# Designing a nanobody against a PemK/MazF toxin

An asparagine stood out at this site: it sat on a target strand and was hydrogen-bonded to the nanobody's CDR3 loop. The target was a type II toxin-antitoxin system PemK/MazF family toxin from Ignavibacteriota. Every structure and binding effect described here was computed, and none was measured.

Target sequence: MSRIDPVPPKYGEVWLVESREEESASDLWPAVVISSDAMEQMPLRLVAKIKNFQKGSGLWCVEVPQEKSSGLDQPAVVDAMQICSIETGRCRKRLGRLPADCMVEVAAAVAILVEHE

Starting nanobody: QVQLVESGGGLVQAGGSLRLSCTASGRTSSINFMAWFRQAPGKEREFLATVLWSDGWTYYMDSVKGRFTISRDKGKNTVYLQMDSLKPEDTAVYYCTATNWDPTNTRYWGQGTQVTVSS

The two are predicted to dock like this:
Amino acid sequence: MSRIDPVPPKYGEVWLVESREEESASDLWPAVVISSDAMEQMPLRLVAKIKNFQKGSGLWCVEVPQEKSSGLDQPAVVDAMQICSIETGRCRKRLGRLPADCMVEVAAAVAILVEHE
Amino acid sequence: QVQLVESGGGLVQAGGSLRLSCTASGRTSSINFMAWFRQAPGKEREFLATVLWSDGWTYYMDSVKGRFTISRDKGKNTVYLQMDSLKPEDTAVYYCTATNWDPTNTRYWGQGTQVTVSS
């Protein structure tokens, strides 16, 4: 159907993002947008990388609920320790969106890591 | 434990075509992407194209877009690279890869197949 979603990446959406390295292959990684939609006009998004589920993950890893809305077909976690800024043009395919409750947990994990009180 | 076997390389005249194949075996249920890379002598490995295994979505580097086509056959656990309008600059060892969604990028590699494009 759609090859590339032209809409800007929004908070809580899961995207395949292209990591930018000048000489290396462009690898695509699933990530969730954690930057606020209040910043939508910015050409950048803050994302947290998604990886396969591993038992014993630290507090910074948030399990993704097994729902089709996320677009993830295997058990996965959001790794709040792997946050990066990505240009919106590097968001290549929208896979889905995480539930709001999951995003609350992601935000909590980030807050722990940055010592927010 | 995924094994990848490439085939279809060889010598071809400029302007010609080749079709590469790569068949995956072993614990293939964890594969999310299959992709093609190449490496010319004295150069770094270069990503060319990938296919998302679940729905067939494809992504290409600009250098090969329009000339190369990646496709897959899930029933055969096989990914293909159709290479058209070949140039001497396409001469390289071509590698098939398979990965999951692990951010540390667990990637399996084939042994590679040589493609030589003569002028």

Numbering runs sequentially along each chain, without an antibody scheme, and all mutations were in the binder. The asparagine was target N52, met by binder N100, W101 and D102. Binder F33 and W57 covered the target leucines L16 and L28, while binder D55 and R107 formed salt bridges with target K93 and D27, respectively.

## W101->S

My read on W101->S was a large predicted loss in affinity. This CDR3 tryptophan had rested against target P30 and L72, with its backbone bonded to N52. Serine offered almost no nonpolar surface in its place, which may explain why the mutant could not be placed reliably.

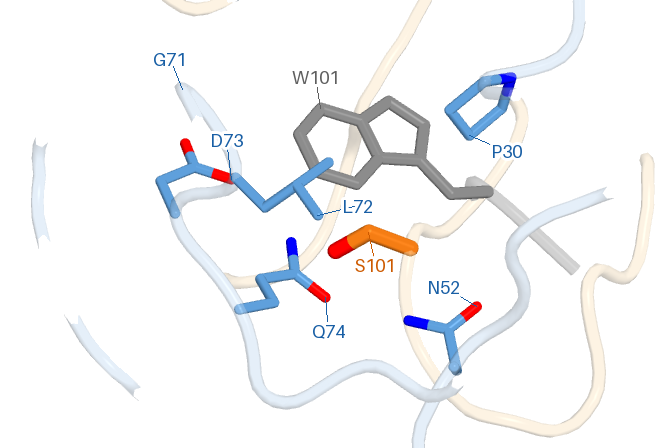
W101->S laid onto the earlier pose near target P30, N52 and L72, with the old side chain gray, the new one orange and target residues blue. In every panel, a dashed line is a polar contact in that particular model; only those that persist from model to model count as bonds in the text.

## D102->Y

What D102->Y did, basically, was reduce predicted binding. D102 in CDR3 had bonded to target N52 through its backbone, and the mutant's pose was uncertain. Tyrosine has the same backbone groups, so its bulk or the lost charge may have disturbed the loop.

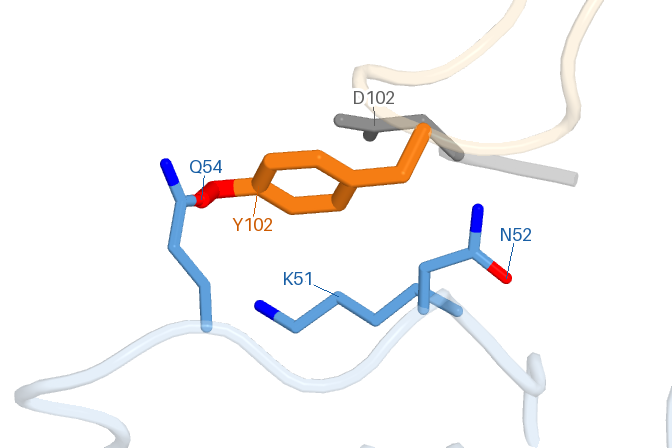
D102->Y beside target K51, N52 and Q54.

## S29->F

With S29->F, the binder's modelled hold on the target tightened, and this mutant became the best design so far. Either residue at this CDR1 position only grazed target Q74, but the pose shifted. Binder N32 gained a hydrogen bond to target N52. Binder W101 traded target L72 for W29, and its bond to N52 now ran between backbones. The benefit therefore seemed indirect.

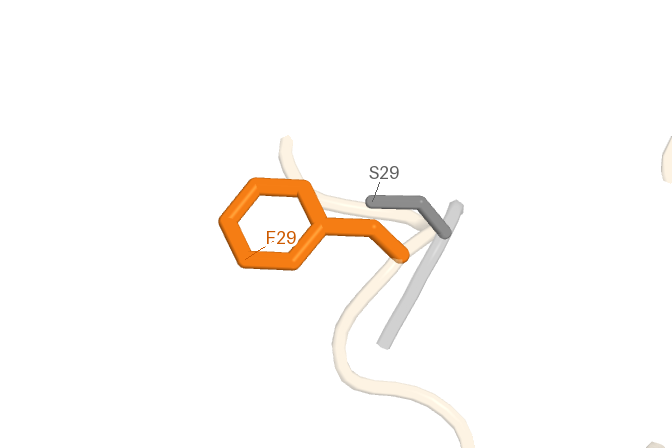
S29->F, with no target residue close enough to draw.

## P103->G

I read P103->G as a steep drop in predicted affinity. The CDR3 proline had lain against target K51 and Q54, whereas the mutant found no dependable pose. Glycine removed that packing and probably freed the loop, with nothing in this design to compensate.

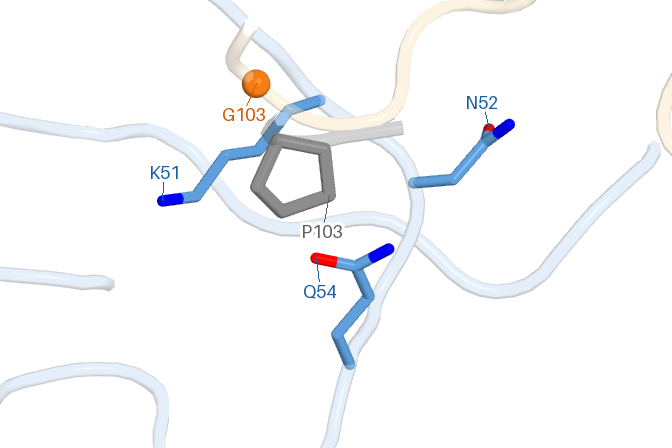
P103->G near target K51, N52 and Q54.

## W101->N

What W101->N did was sharply reduce computed binding. In the shifted pose, the tryptophan had touched target L16, W29 and P30 and bonded to the backbones of L28 and N52. Asparagine can also donate hydrogen bonds, yet it left the pose unresolved, suggesting that the broad ring mattered.

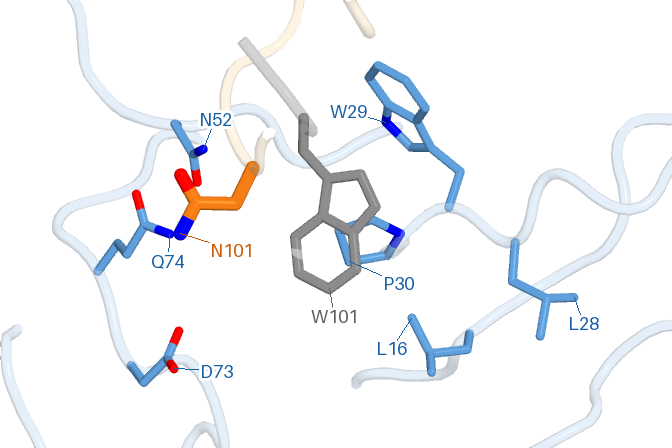
W101->N laid onto the earlier pose among target L16, L28, W29, P30 and N52.

## P103->F

With P103->F, the predicted hold was about unchanged, and proline stayed. Phenylalanine kept the contacts with target K51 and Q54 and also reached C61 and V77. Binder N105 gained a hydrogen bond to target K51, but binder D102 lost its bond to target N52, perhaps offsetting the gains.

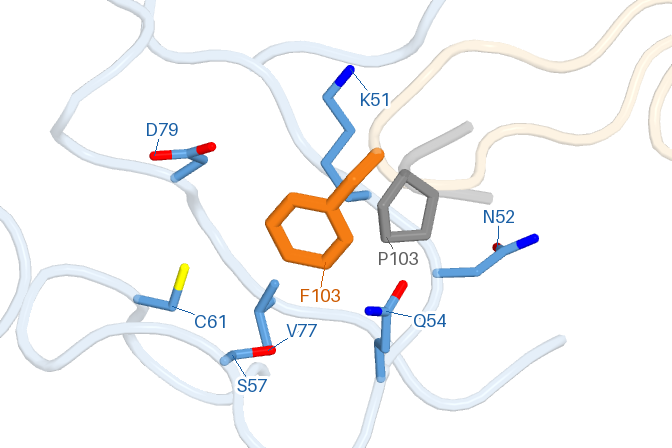
P103->F beside target K51, Q54, C61 and V77.

## N100->D + P103->T

My read on N100->D + P103->T was much lower predicted affinity. Binder N100 had no lasting target contact at this stage, while P103 leaned on target K51 and Q54. Either the added charge or the replaced ring could have accounted for the mutant's uncertain placement.

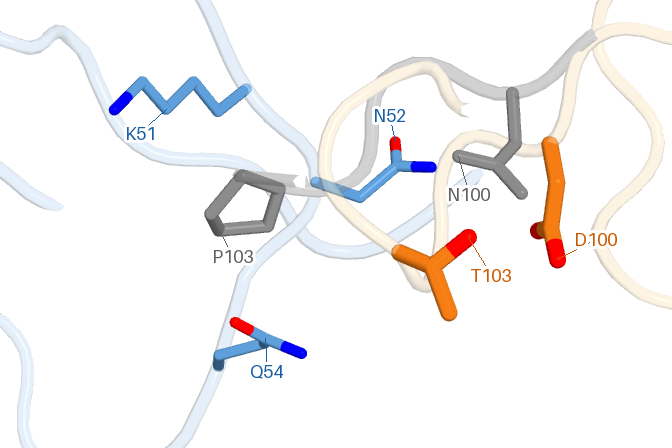
N100->D + P103->T laid onto the earlier pose near target K51, N52 and Q54.

## S30->Y + D55->N

In essence, S30->Y + D55->N cut modelled binding severely. S30 in CDR1 had merely brushed target Q74, whereas D55 in CDR2 had paired with target K93. No reliable pose emerged. Neutralizing the salt bridge was a plausible cause, though the tyrosine could have contributed.

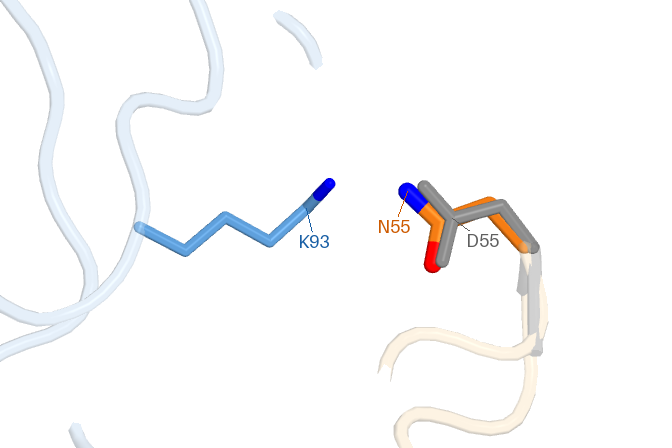
D55->N laid onto the earlier pose beside target K93.

## N32->Y + F33->E

With N32->Y + F33->E, the expected hold loosened greatly. In CDR1, N32 had bonded to target N52, and F33 had covered target L16 and L28. A carboxylate suits leucines poorly, and tyrosine may have crowded the hydrogen-bonding site, but neither alone could be blamed for the unsettled pose.

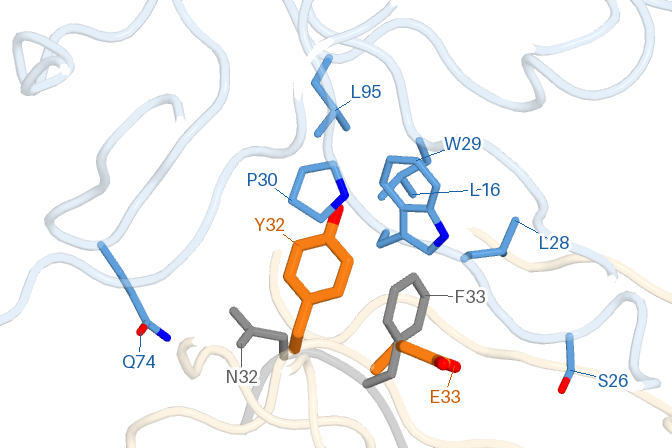
N32->Y + F33->E near target L16, L28, W29 and P30.

## W57->F

I read W57->F as a major loss in computed affinity. This CDR2 tryptophan had spanned target L16, L28, R92 and K93, and the mutant lacked a trustworthy pose. Arginine and lysine have long nonpolar stems, and the smaller ring probably could not cover those together with the leucines.

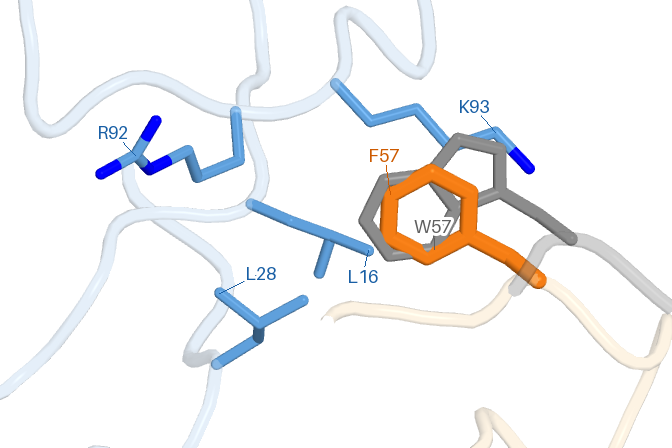
W57->F among target L16, L28, R92 and K93.

## W57->H + Y59->F

What W57->H + Y59->F did was greatly weaken predicted binding. Histidine offered a smaller, more polar ring to the same patch. Nearby in CDR2, phenylalanine lacked the hydroxyl with which Y59 had bonded to target E18 and R92. Either change could have left the placement in doubt.

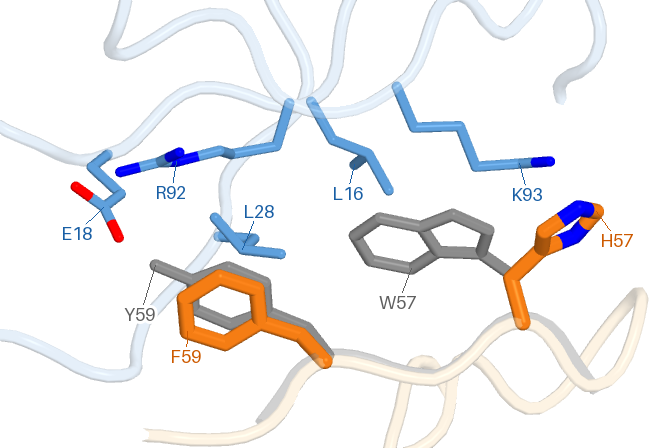
W57->H + Y59->F laid onto the earlier pose near target L16, E18, L28, R92 and K93.

## W57->D

With W57->D, the modelled hold became far looser. Aspartate might in principle have paired with target R92 or K93, but no convincing pose appeared. As with the other replacements here, losing the large nonpolar surface was the likely problem.

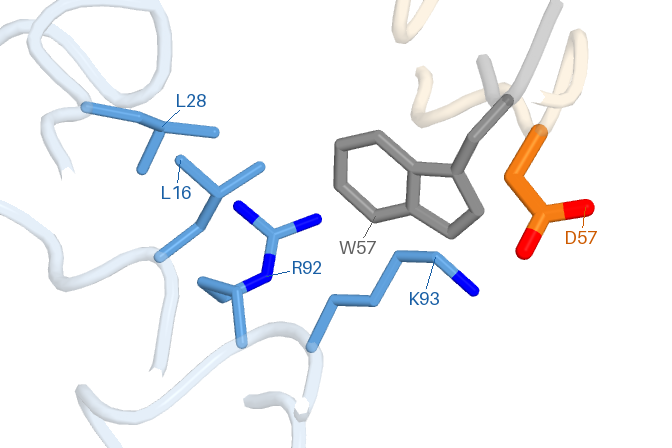
W57->D beside target L16, L28, R92 and K93.

## D55->G

My read on D55->G was a heavy loss in predicted affinity. Glycine could not form the salt bridge with target K93, and the pose became uncertain. This single mutation supported a role for the charge, although added loop flexibility may also have mattered.

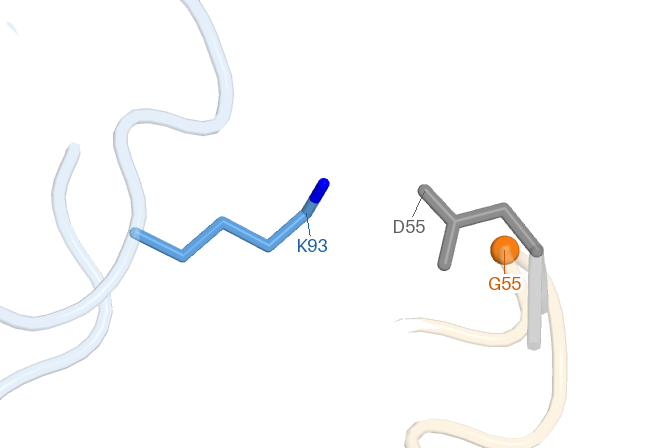
D55->G laid onto the earlier pose next to target K93.

## I31->D + S54->T

Basically, I31->D + S54->T reduced computed binding drastically. I31 in CDR1 and S54 in CDR2 had only skimmed target Q74 and D73, respectively. Such faint contacts did not explain why the mutant could no longer be placed with confidence.

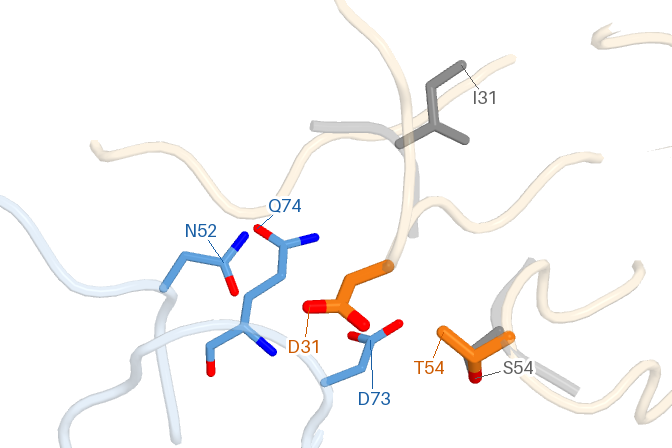
I31->D + S54->T laid onto the earlier pose near target N52, D73 and Q74.

## T50->L + P103->G

With T50->L + P103->G, the predicted hold tightened, and both mutations joined F29 in the best design so far. In CDR2, leucine settled against target L28, which threonine had scarcely reached, while G103 only grazed target K51. Binder N100, N105 and the F29 backbone gained hydrogen bonds to target N52, D27 and Q74, respectively. Binder F33 lost touch with target L16, and binder D102 lost its bond to target N52.

P103->G alone had fared far worse on the same parent, so L50 made the difference, plausibly through better hydrophobic packing. Whether glycine helped once leucine was present remained unknown.

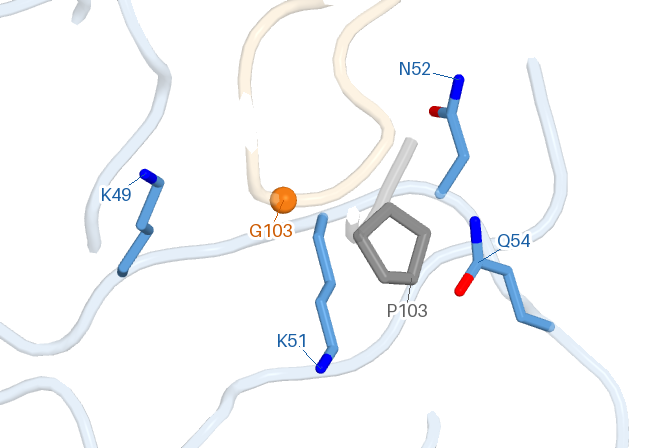
P103->G near target K49, K51, N52 and Q54.

## Y59->A

I read Y59->A as a loss in modelled affinity. By now the tyrosine rested on target A25, and alanine kept no stable contact. Binder N105 picked up packing with target W29 but lost its bond to the L28 backbone, and binder F29 lost its bond to target Q74. The ring may have helped to steady the whole pose.

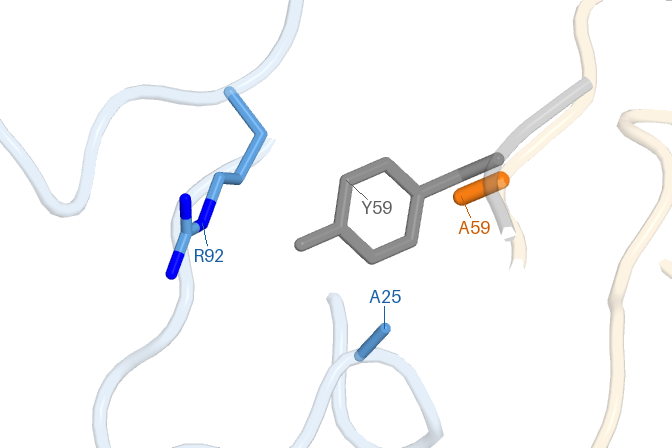
Y59->A beside target A25 and R92.

## Y59->R

What Y59->R did was reduce predicted binding steeply. Arginine kept the contact with target A25, bonded to its backbone and formed a salt bridge with target E18, but it also brought positive charge close to target R92. As with alanine, binder F29 and N105 lost their bonds to target Q74 and L28. Repulsion and those losses probably outweighed the new contacts.

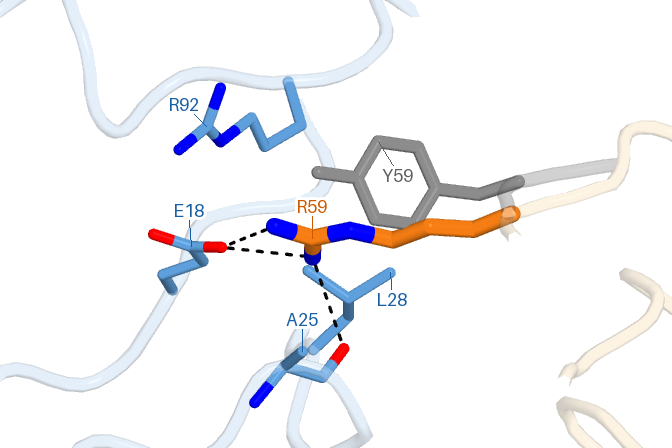
Y59->R among target E18, A25, L28 and R92.

## T104->I

With T104->I, the computed hold tightened, and the mutation was carried forward. Neither residue at this CDR3 position touched the target consistently, so the contacts did not explain the gain.

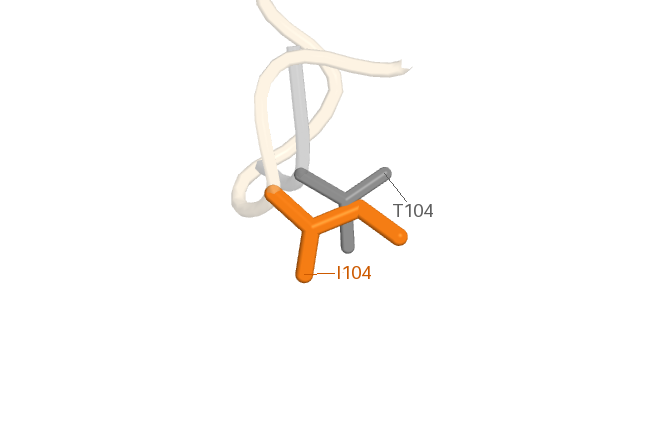
T104->I, with no target residue near enough to show.

## What the target wants from a binder

The best design overall carried S29->F + T50->L + P103->G + T104->I. It was predicted to bind far better than the starting nanobody, and its interface was modelled with confidence.

Final nanobody: QVQLVESGGGLVQAGGSLRLSCTASGRTFSINFMAWFRQAPGKEREFLALVLWSDGWTYYMDSVKGRFTISRDKGKNTVYLQMDSLKPEDTAVYYCTATNWDGINTRYWGQGTQVTVSS

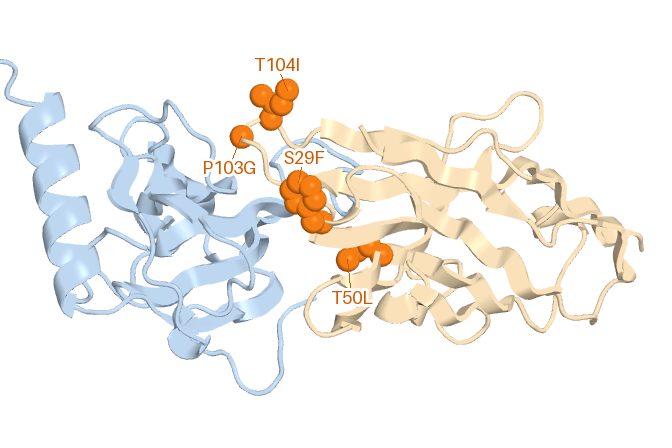
The whole final complex, with the target pale blue, the binder pale orange and side chains that differ from the start as orange spheres.

The predictions favored broad nonpolar cover over target L16, L28 and P30. That meant tryptophan at binder positions 57 and 101, supported by F33 and a leucine at 50. Around this core they favored an acidic residue at binder position 55, facing target K93, and tyrosine at 59, beside target A25 and R92. Binder N32, N100 and the W101 backbone supplied hydrogen bonds to target N52.

Binder F29 and I104 were also favored, though neither side chain had a clear contact role. Position 103 depended on context: proline and phenylalanine fared alike, and glycine was favored only alongside L50. The predictions argued against shrinking either tryptophan, removing the charge at 55, placing tyrosine at 102, or trading Y59 for alanine or, especially, for a positive side chain next to target R92.